Designing a minibinder for a malectin domain-containing protein

The binder covers a surface of loops, strand edges and a short helix on a malectin domain-containing protein from a Saprospiraceae bacterium. All structures and outcomes here are computed, not measured, with each change judged by how a model rates the predicted interface.

Target sequence: MTDNFQAEQVISTNPSIFRFNGGSFLTADELASTSEWPADLSAATERVIQRDQRIFFRFRWSVSGLLVPLLDDANQWHLQVFFEKMGGGEIDLGSYSIANLNFVQRSGHVYTHTMIFPPNAIDDGVYDVVAVIRFRDSRNRPGPIAAFAELGKITVYED

Starting binder, 72 residues: MSEEEKYEIALEEAIEKLEKNPDPNGKVLLKILKEMREDPELRRFILKLIEKGFINPENFEEALEKALKRFQ

Predicted complex (target, then binder):
Amino acid sequence: MTDNFQAEQVISTNPSIFRFNGGSFLTADELASTSEWPADLSAATERVIQRDQRIFFRFRWSVSGLLVPLLDDANQWHLQVFFEKMGGGEIDLGSYSIANLNFVQRSGHVYTHTMIFPPNAIDDGVYDVVAVIRFRDSRNRPGPIAAFAELGKITVYED
Amino acid sequence: MSEEEKYEIALEEAIEKLEKNPDPNGKVLLKILKEMREDPELRRFILKLIEKGFINPENFEEALEKALKRFQ
């Protein structure tokens, strides 16, 4: 499956009106092609990562339908990733885990983005990992258009 | 006039325009506009976007023109 985002509070019964499509996955290996989107995001996501590796968190999404040209072109997408440590709760990854991209007022425009977490940014542990994309206004205020992807469990090991 | 009322007037005018000038390329768009008017969940969602300032109803005619090019 090449998409794993589930739109939150978005009506998608008619894709000609509004549809969100997209996915996210992560790897510890930069050599994974950034120009080639995986056929299976769950299989492409690395489940066991050494603490001293970088993590490459990749996004690709689009929106389509008649609603798209109605949305103001000053709006933006807000991307955020969450690592919730088993037994410890959500960890603070600061600005590494956040990105804002300008809205492109074109139905079917494909967005891409890669977040990079440096070595040792994430302590050893087992995490439930979630990616969230939310449509925000020009003042970064959130609206009702949002989608999330549950990447599942990721284990970070020391040594 | 509220932004929500501007939207509803613009939507109704667009539907009437397409009904009076039945263009084969506009048939799909007409069906979509009627759904936007009549589907309560979709209508509520769009009105919330307008309330929160994500949609400017005054751009509706331009948005309709862009949509017509996509359905040709």

Every substitution is in the binder. Each mutant is built on and compared with the baseline, the best design so far.

1. What does I46K + L49F + I55Q do to the starting design? Predicted binding is greatly reduced, and the model cannot place the binder reliably. L49 in helix 3 lies against target L67, P144 and I145, loop residue I55 against target L70 and L71, and I46 just reaches target L67. Adding charge, bulk and polarity together probably disrupts this nonpolar fit.

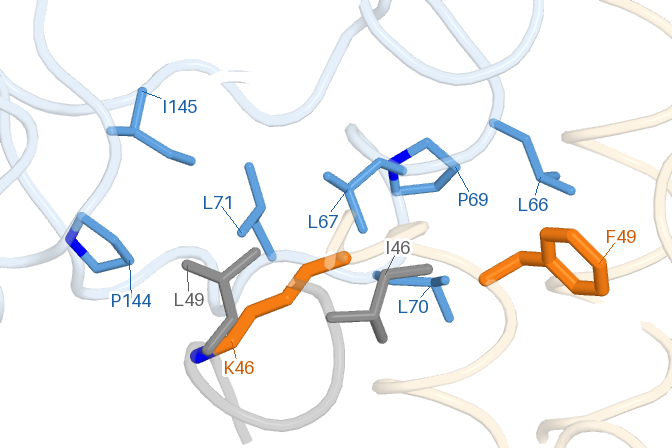
L49F and I46K, laid onto the earlier pose near target L67, P144 and I145, with old side chains gray, new ones orange and target residues blue. Only one of the repeated predictions is pictured each time, with dashes for its possible hydrogen bonds; the description keeps to bonds found in a majority of the models.

2. How does S2T + G26A + L47E + K48F fare? It is predicted to impair binding severely. Only position 48, in helix 3, has a steady contact, and both lysine and phenylalanine rest on target P144. The contacts do not explain the loss.

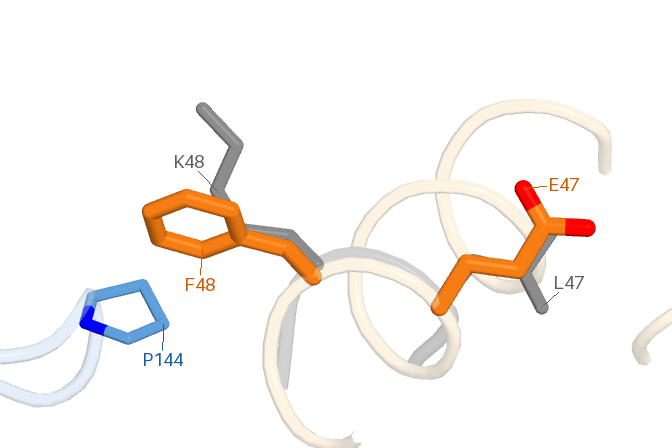
K48F and L47E with target P144.

3. What follows from L42H + K52N + F60Y? Predicted binding is sharply reduced, with no dependable pose. L42 in helix 3 covers target I17 and F60 in helix 4 covers target L70, while K52 only grazes target P144. Polar groups may be unwelcome at the two hydrophobic contacts.

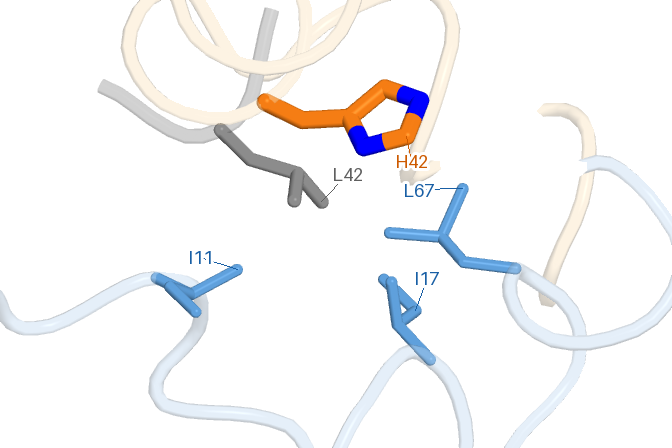
L42H with target I11, I17 and L67.

4. What is the effect of I32E + E41K? Predicted binding is greatly improved, and this mutant becomes the baseline. In helix 2, I32 touches target S16, I17 and L66, whereas E32 keeps only I17. K41 in helix 3 gains a faint contact with target V10. Glutamate may suit a partly polar edge, but these contacts hardly account for the gain.

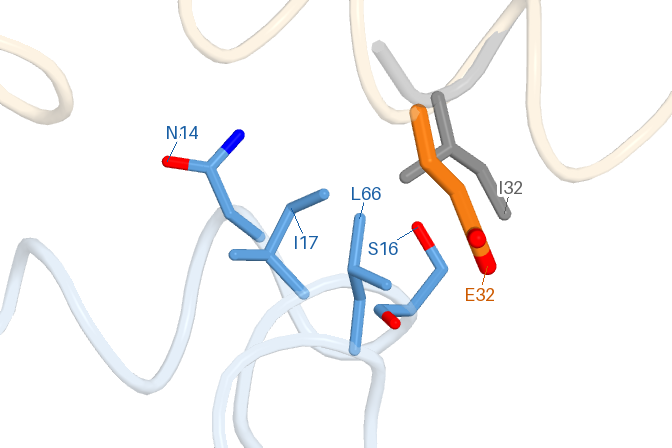
I32E with target N14, S16, I17 and L66.

5. How does E32M + M36E + I55F compare? It is predicted to impair binding heavily, leaving the pose uncertain. In the baseline, E32 meets target I17, M36 meets target L66, and I55 meets target L70 and L71. A charge beside leucine or a bulky ring in the loop could each be responsible.

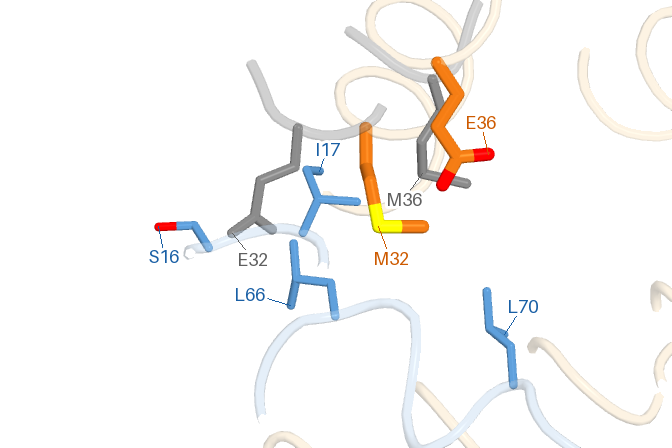
E32M and M36E with target S16, I17, L66 and L70.

6. What happens with K52A + N56K? Predicted binding is reduced. K56 in the loop presses more closely on target D72 than asparagine does. However, A52 gives up light contacts with target P142 and P144, and binder K48 also leaves P144. Loosening at the end of helix 3 may outweigh the new contact.

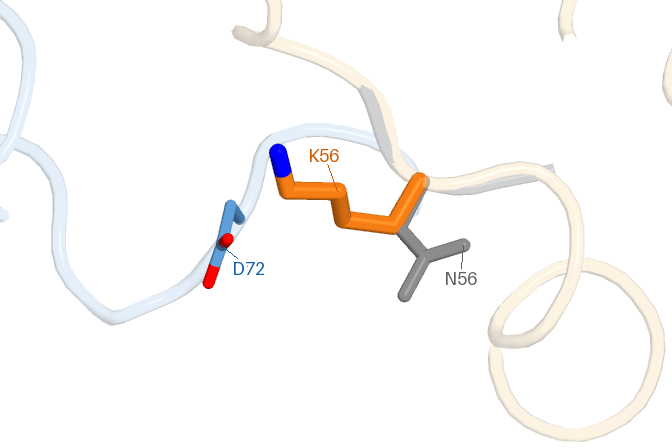
N56K with target D72.

7. What about K48E + F54Q + N56K + A67G? This mutant is predicted to improve binding and becomes the baseline. Loop residue Q54 loses the ring's packing on target R136 and P142 to P144, but keeps the backbone bonds to target D72 and N75 and adds hydrogen bonds to N75 and the F135 backbone. K56 forms a salt bridge with target D72 and a backbone bond with target L70. E48 still rests on target P144, and position 67 still skims target L66. The polar network is a plausible cause, though no substitution is tested alone.

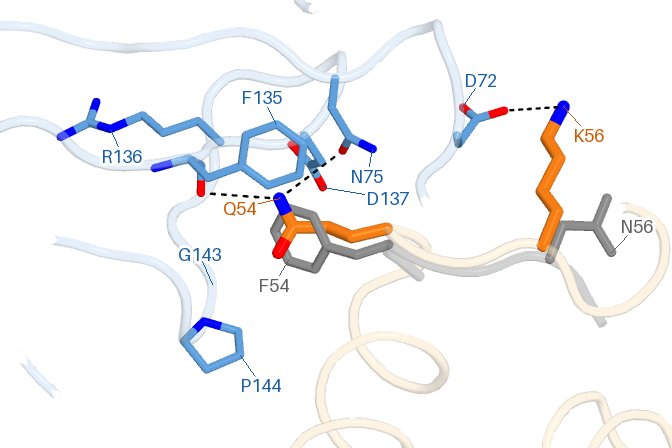
F54Q and N56K with target D72, N75, F135 and P144.

8. Where does E32Y + F45V + N59F + K66V lead? Predicted binding is reduced. At position 45 in helix 3, valine keeps target I11 and P144 but loses F18, L67 and I145. F59 in helix 4 trades a hydrogen bond to the target P69 backbone for packing on target D72, and binder K56 loses its salt bridge. Y32 packs more widely but drops the bond to target S16, while V66 stays on target P69. The lost packing and polar bonds may share the blame.

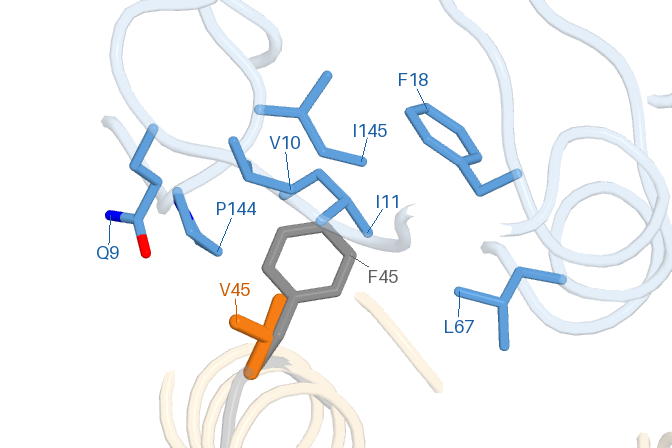
F45V with target I11, F18, L67, P144 and I145.

9. What does L33T + F45Y + L49V bring? It is predicted to impair binding greatly. Y45 gains a hydrogen bond to the target P144 backbone but leaves target F18 and L67. V49 no longer reaches target L71, and position 33 stays marginal. The hydroxyl may shift the ring unfavorably, though the contacts do not single out a cause.

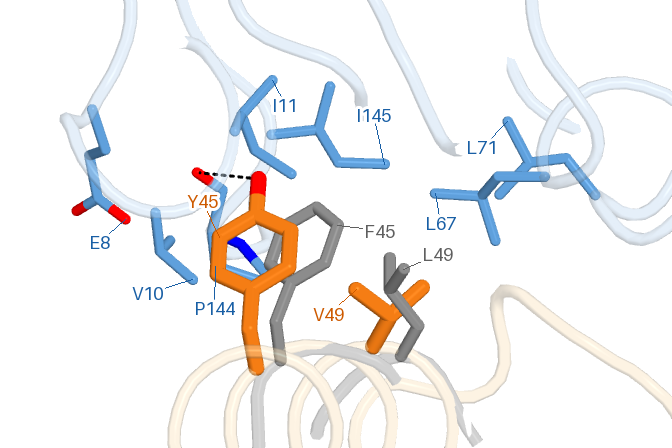
F45Y and L49V with target L67, L71, P144 and I145.

10. How does E35D + A63S turn out? Predicted binding is essentially unchanged, so the baseline stays. The shorter D35 in helix 2 loses hydrogen bonds to target S12 and N14. S63 in helix 4 gives up target L70, keeps P69 and bonds to the L66 backbone. These changes may offset each other, or simply matter little.

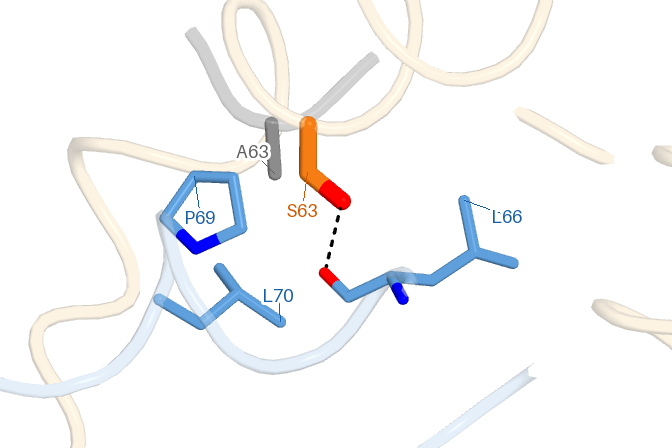
A63S with target L66, P69 and L70.

11. What comes of L33F + L49T + E62I + A63V? Predicted binding stays about level, and the baseline is kept. T49 retains target P144 but loses L71 and I145, while V63 adds target L66 to its contacts with P69 and L70. Positions 33 and 62 remain peripheral. Extra packing from helix 4 may compensate for the smaller residue in helix 3.

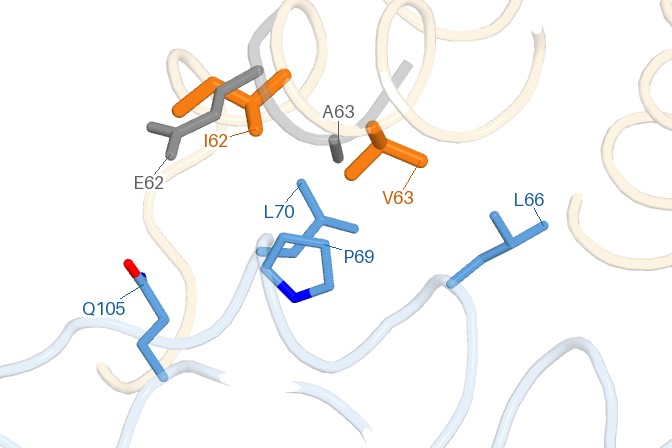
A63V and E62I with target L66, P69, L70 and Q105.

12. What is the result of E48K + K52M + K56R + F60S? It is predicted to impair binding. R56 preserves the salt bridge to target D72, K48 stays on target P144, and M52 picks up target R141. S60, however, nearly loses target L70, and binder E35 loses its bond to target N14. Uncovering the leucine is a likely cost.

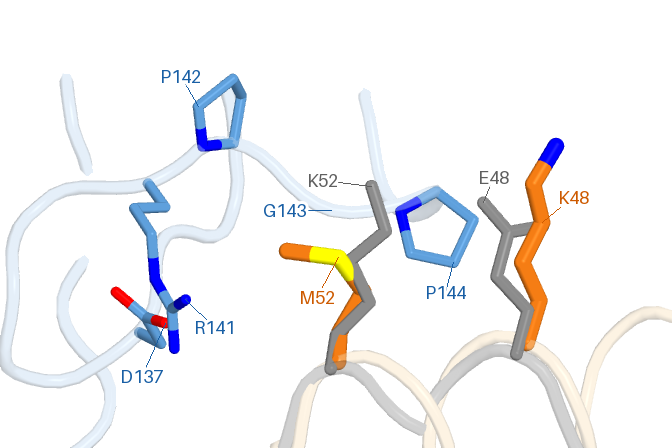
K52M and E48K with target R141 and P144.

13. How does L29Y + L42R + I55V + N59E perform? Predicted binding is drastically reduced, and no reliable pose emerges. In the baseline, L29 covers target L66, L42 covers target I17, and I55 and N59 both touch target L70. Arginine probably suits I17 poorly, and glutamate cannot donate asparagine's hydrogen bond to the target P69 backbone.

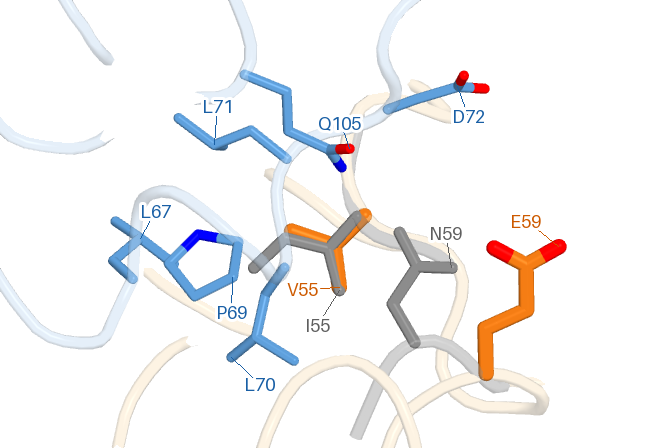
I55V and N59E with target P69, L70, L71 and D72.

14. What does L29A + E32W + K52I + E62D change? Predicted binding is reduced. A29 in helix 2 no longer reaches target L66. W32 lies across target S16, I17 and L66 but lacks glutamate's hydrogen bond to S16. Positions 52 and 62 shed only faint contacts. A large ring apparently cannot make up for these losses.

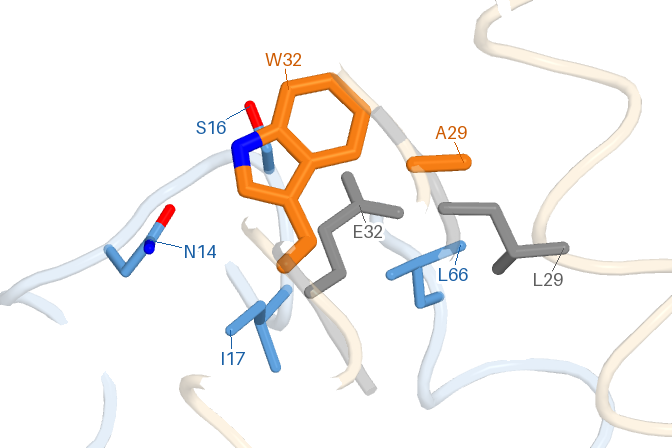
E32W and L29A with target S16, I17 and L66.

15. What happens under F45N + R70Y? Predicted binding is about the same, leaving the baseline in place. N45 loses most of the ring's packing but forms hydrogen bonds to target Q9 and the backbone of V10 and I11. Y70, late in helix 4, settles against target G65 and S107. Either gain might balance the missing ring.

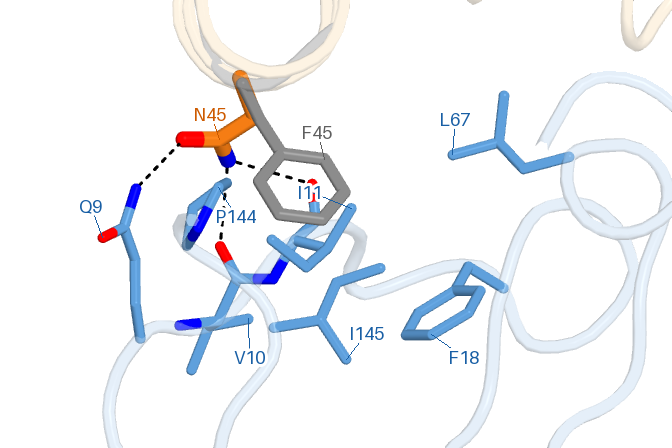
F45N with target Q9, V10, I11 and F18.

16. How does M36F + I46L compare with the baseline? It is predicted to impair binding strongly. Methionine at 36 touches target I17, and phenylalanine adds L66 and L67, but L46 largely withdraws from L67. Binder F45 also loses target F18, and binder K56 its salt bridge. The rigid ring may wedge the helices out of position.

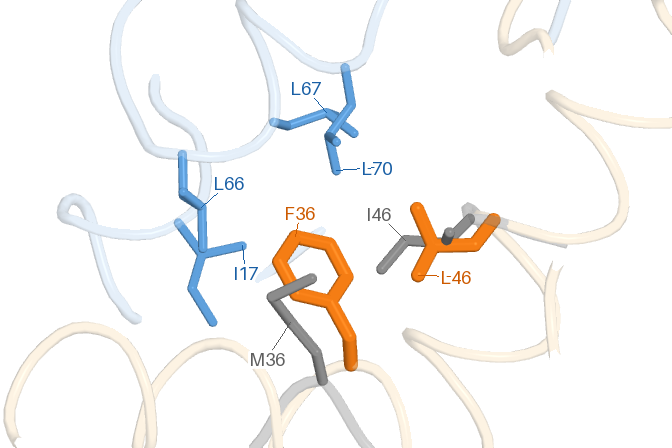
M36F and I46L with target I17, L66 and L67.

17. What is the outcome of K52A + I55L + F60M? Predicted binding is improved, making this the baseline. L55 and M60 both stay on target L70, although L55 loses target L71, and A52 remains peripheral. Binder Q54 loses one bond to target N75, and binder K56 its salt bridge. Flexible nonpolar side chains may fit L70 better, but the contacts show no clear reason for the gain.

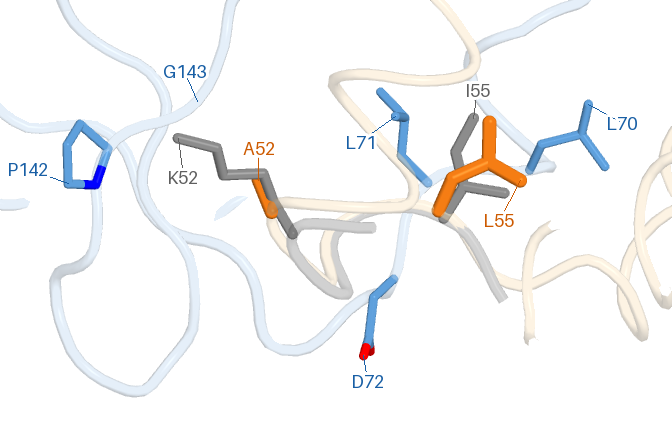
K52A and I55L with target L70, L71, P142 and G143.

The best design overall is mutant 17, carrying I32E + E41K + K48E + K52A + F54Q + I55L + N56K + F60M + A67G. Its modelled interface is confident, and its predicted binding is greatly improved over the start.

Final sequence: MSEEEKYEIALEEAIEKLEKNPDPNGKVLLKELKEMREDPKLRRFILELIEAGQLKPENMEEALEKGLKRFQ

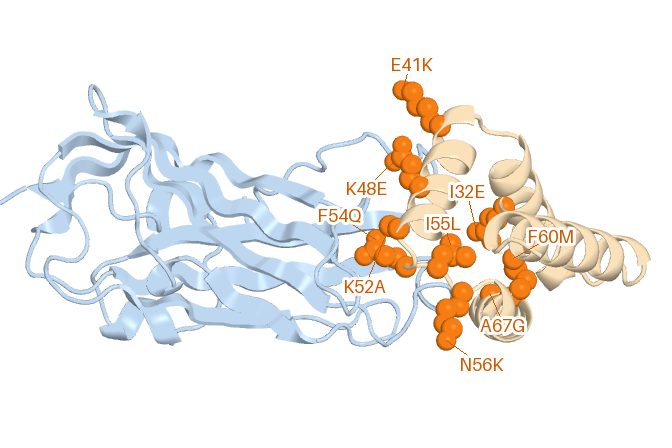
The final complex, with the target pale blue, the binder pale orange and side chains that differ from the start as orange spheres.

The predictions favor nonpolar side chains over the target's hydrophobic patches: binder L29 on target L66, M36 and L42 on target I17, I46 on target L67, and L55 and M60 on target L70. Binder F45 and L49 cover target P144 and I145, although N45 and T49 are each tolerated alongside other changes.

Around this core, the predictions favor polar partners: binder E32 for target S16, Q54 for target N75 and the nearby backbone, K56 beside target D72, and N59 for the target P69 backbone. The salt bridge to D72 appears dispensable.

Because every mutant combines substitutions, the cautions are inferences. The predictions argue against charged or polar residues at binder positions 36, 42, 46 and 60, aromatic rings at 32, 36, 49 and 55, and trimming L29 to alanine.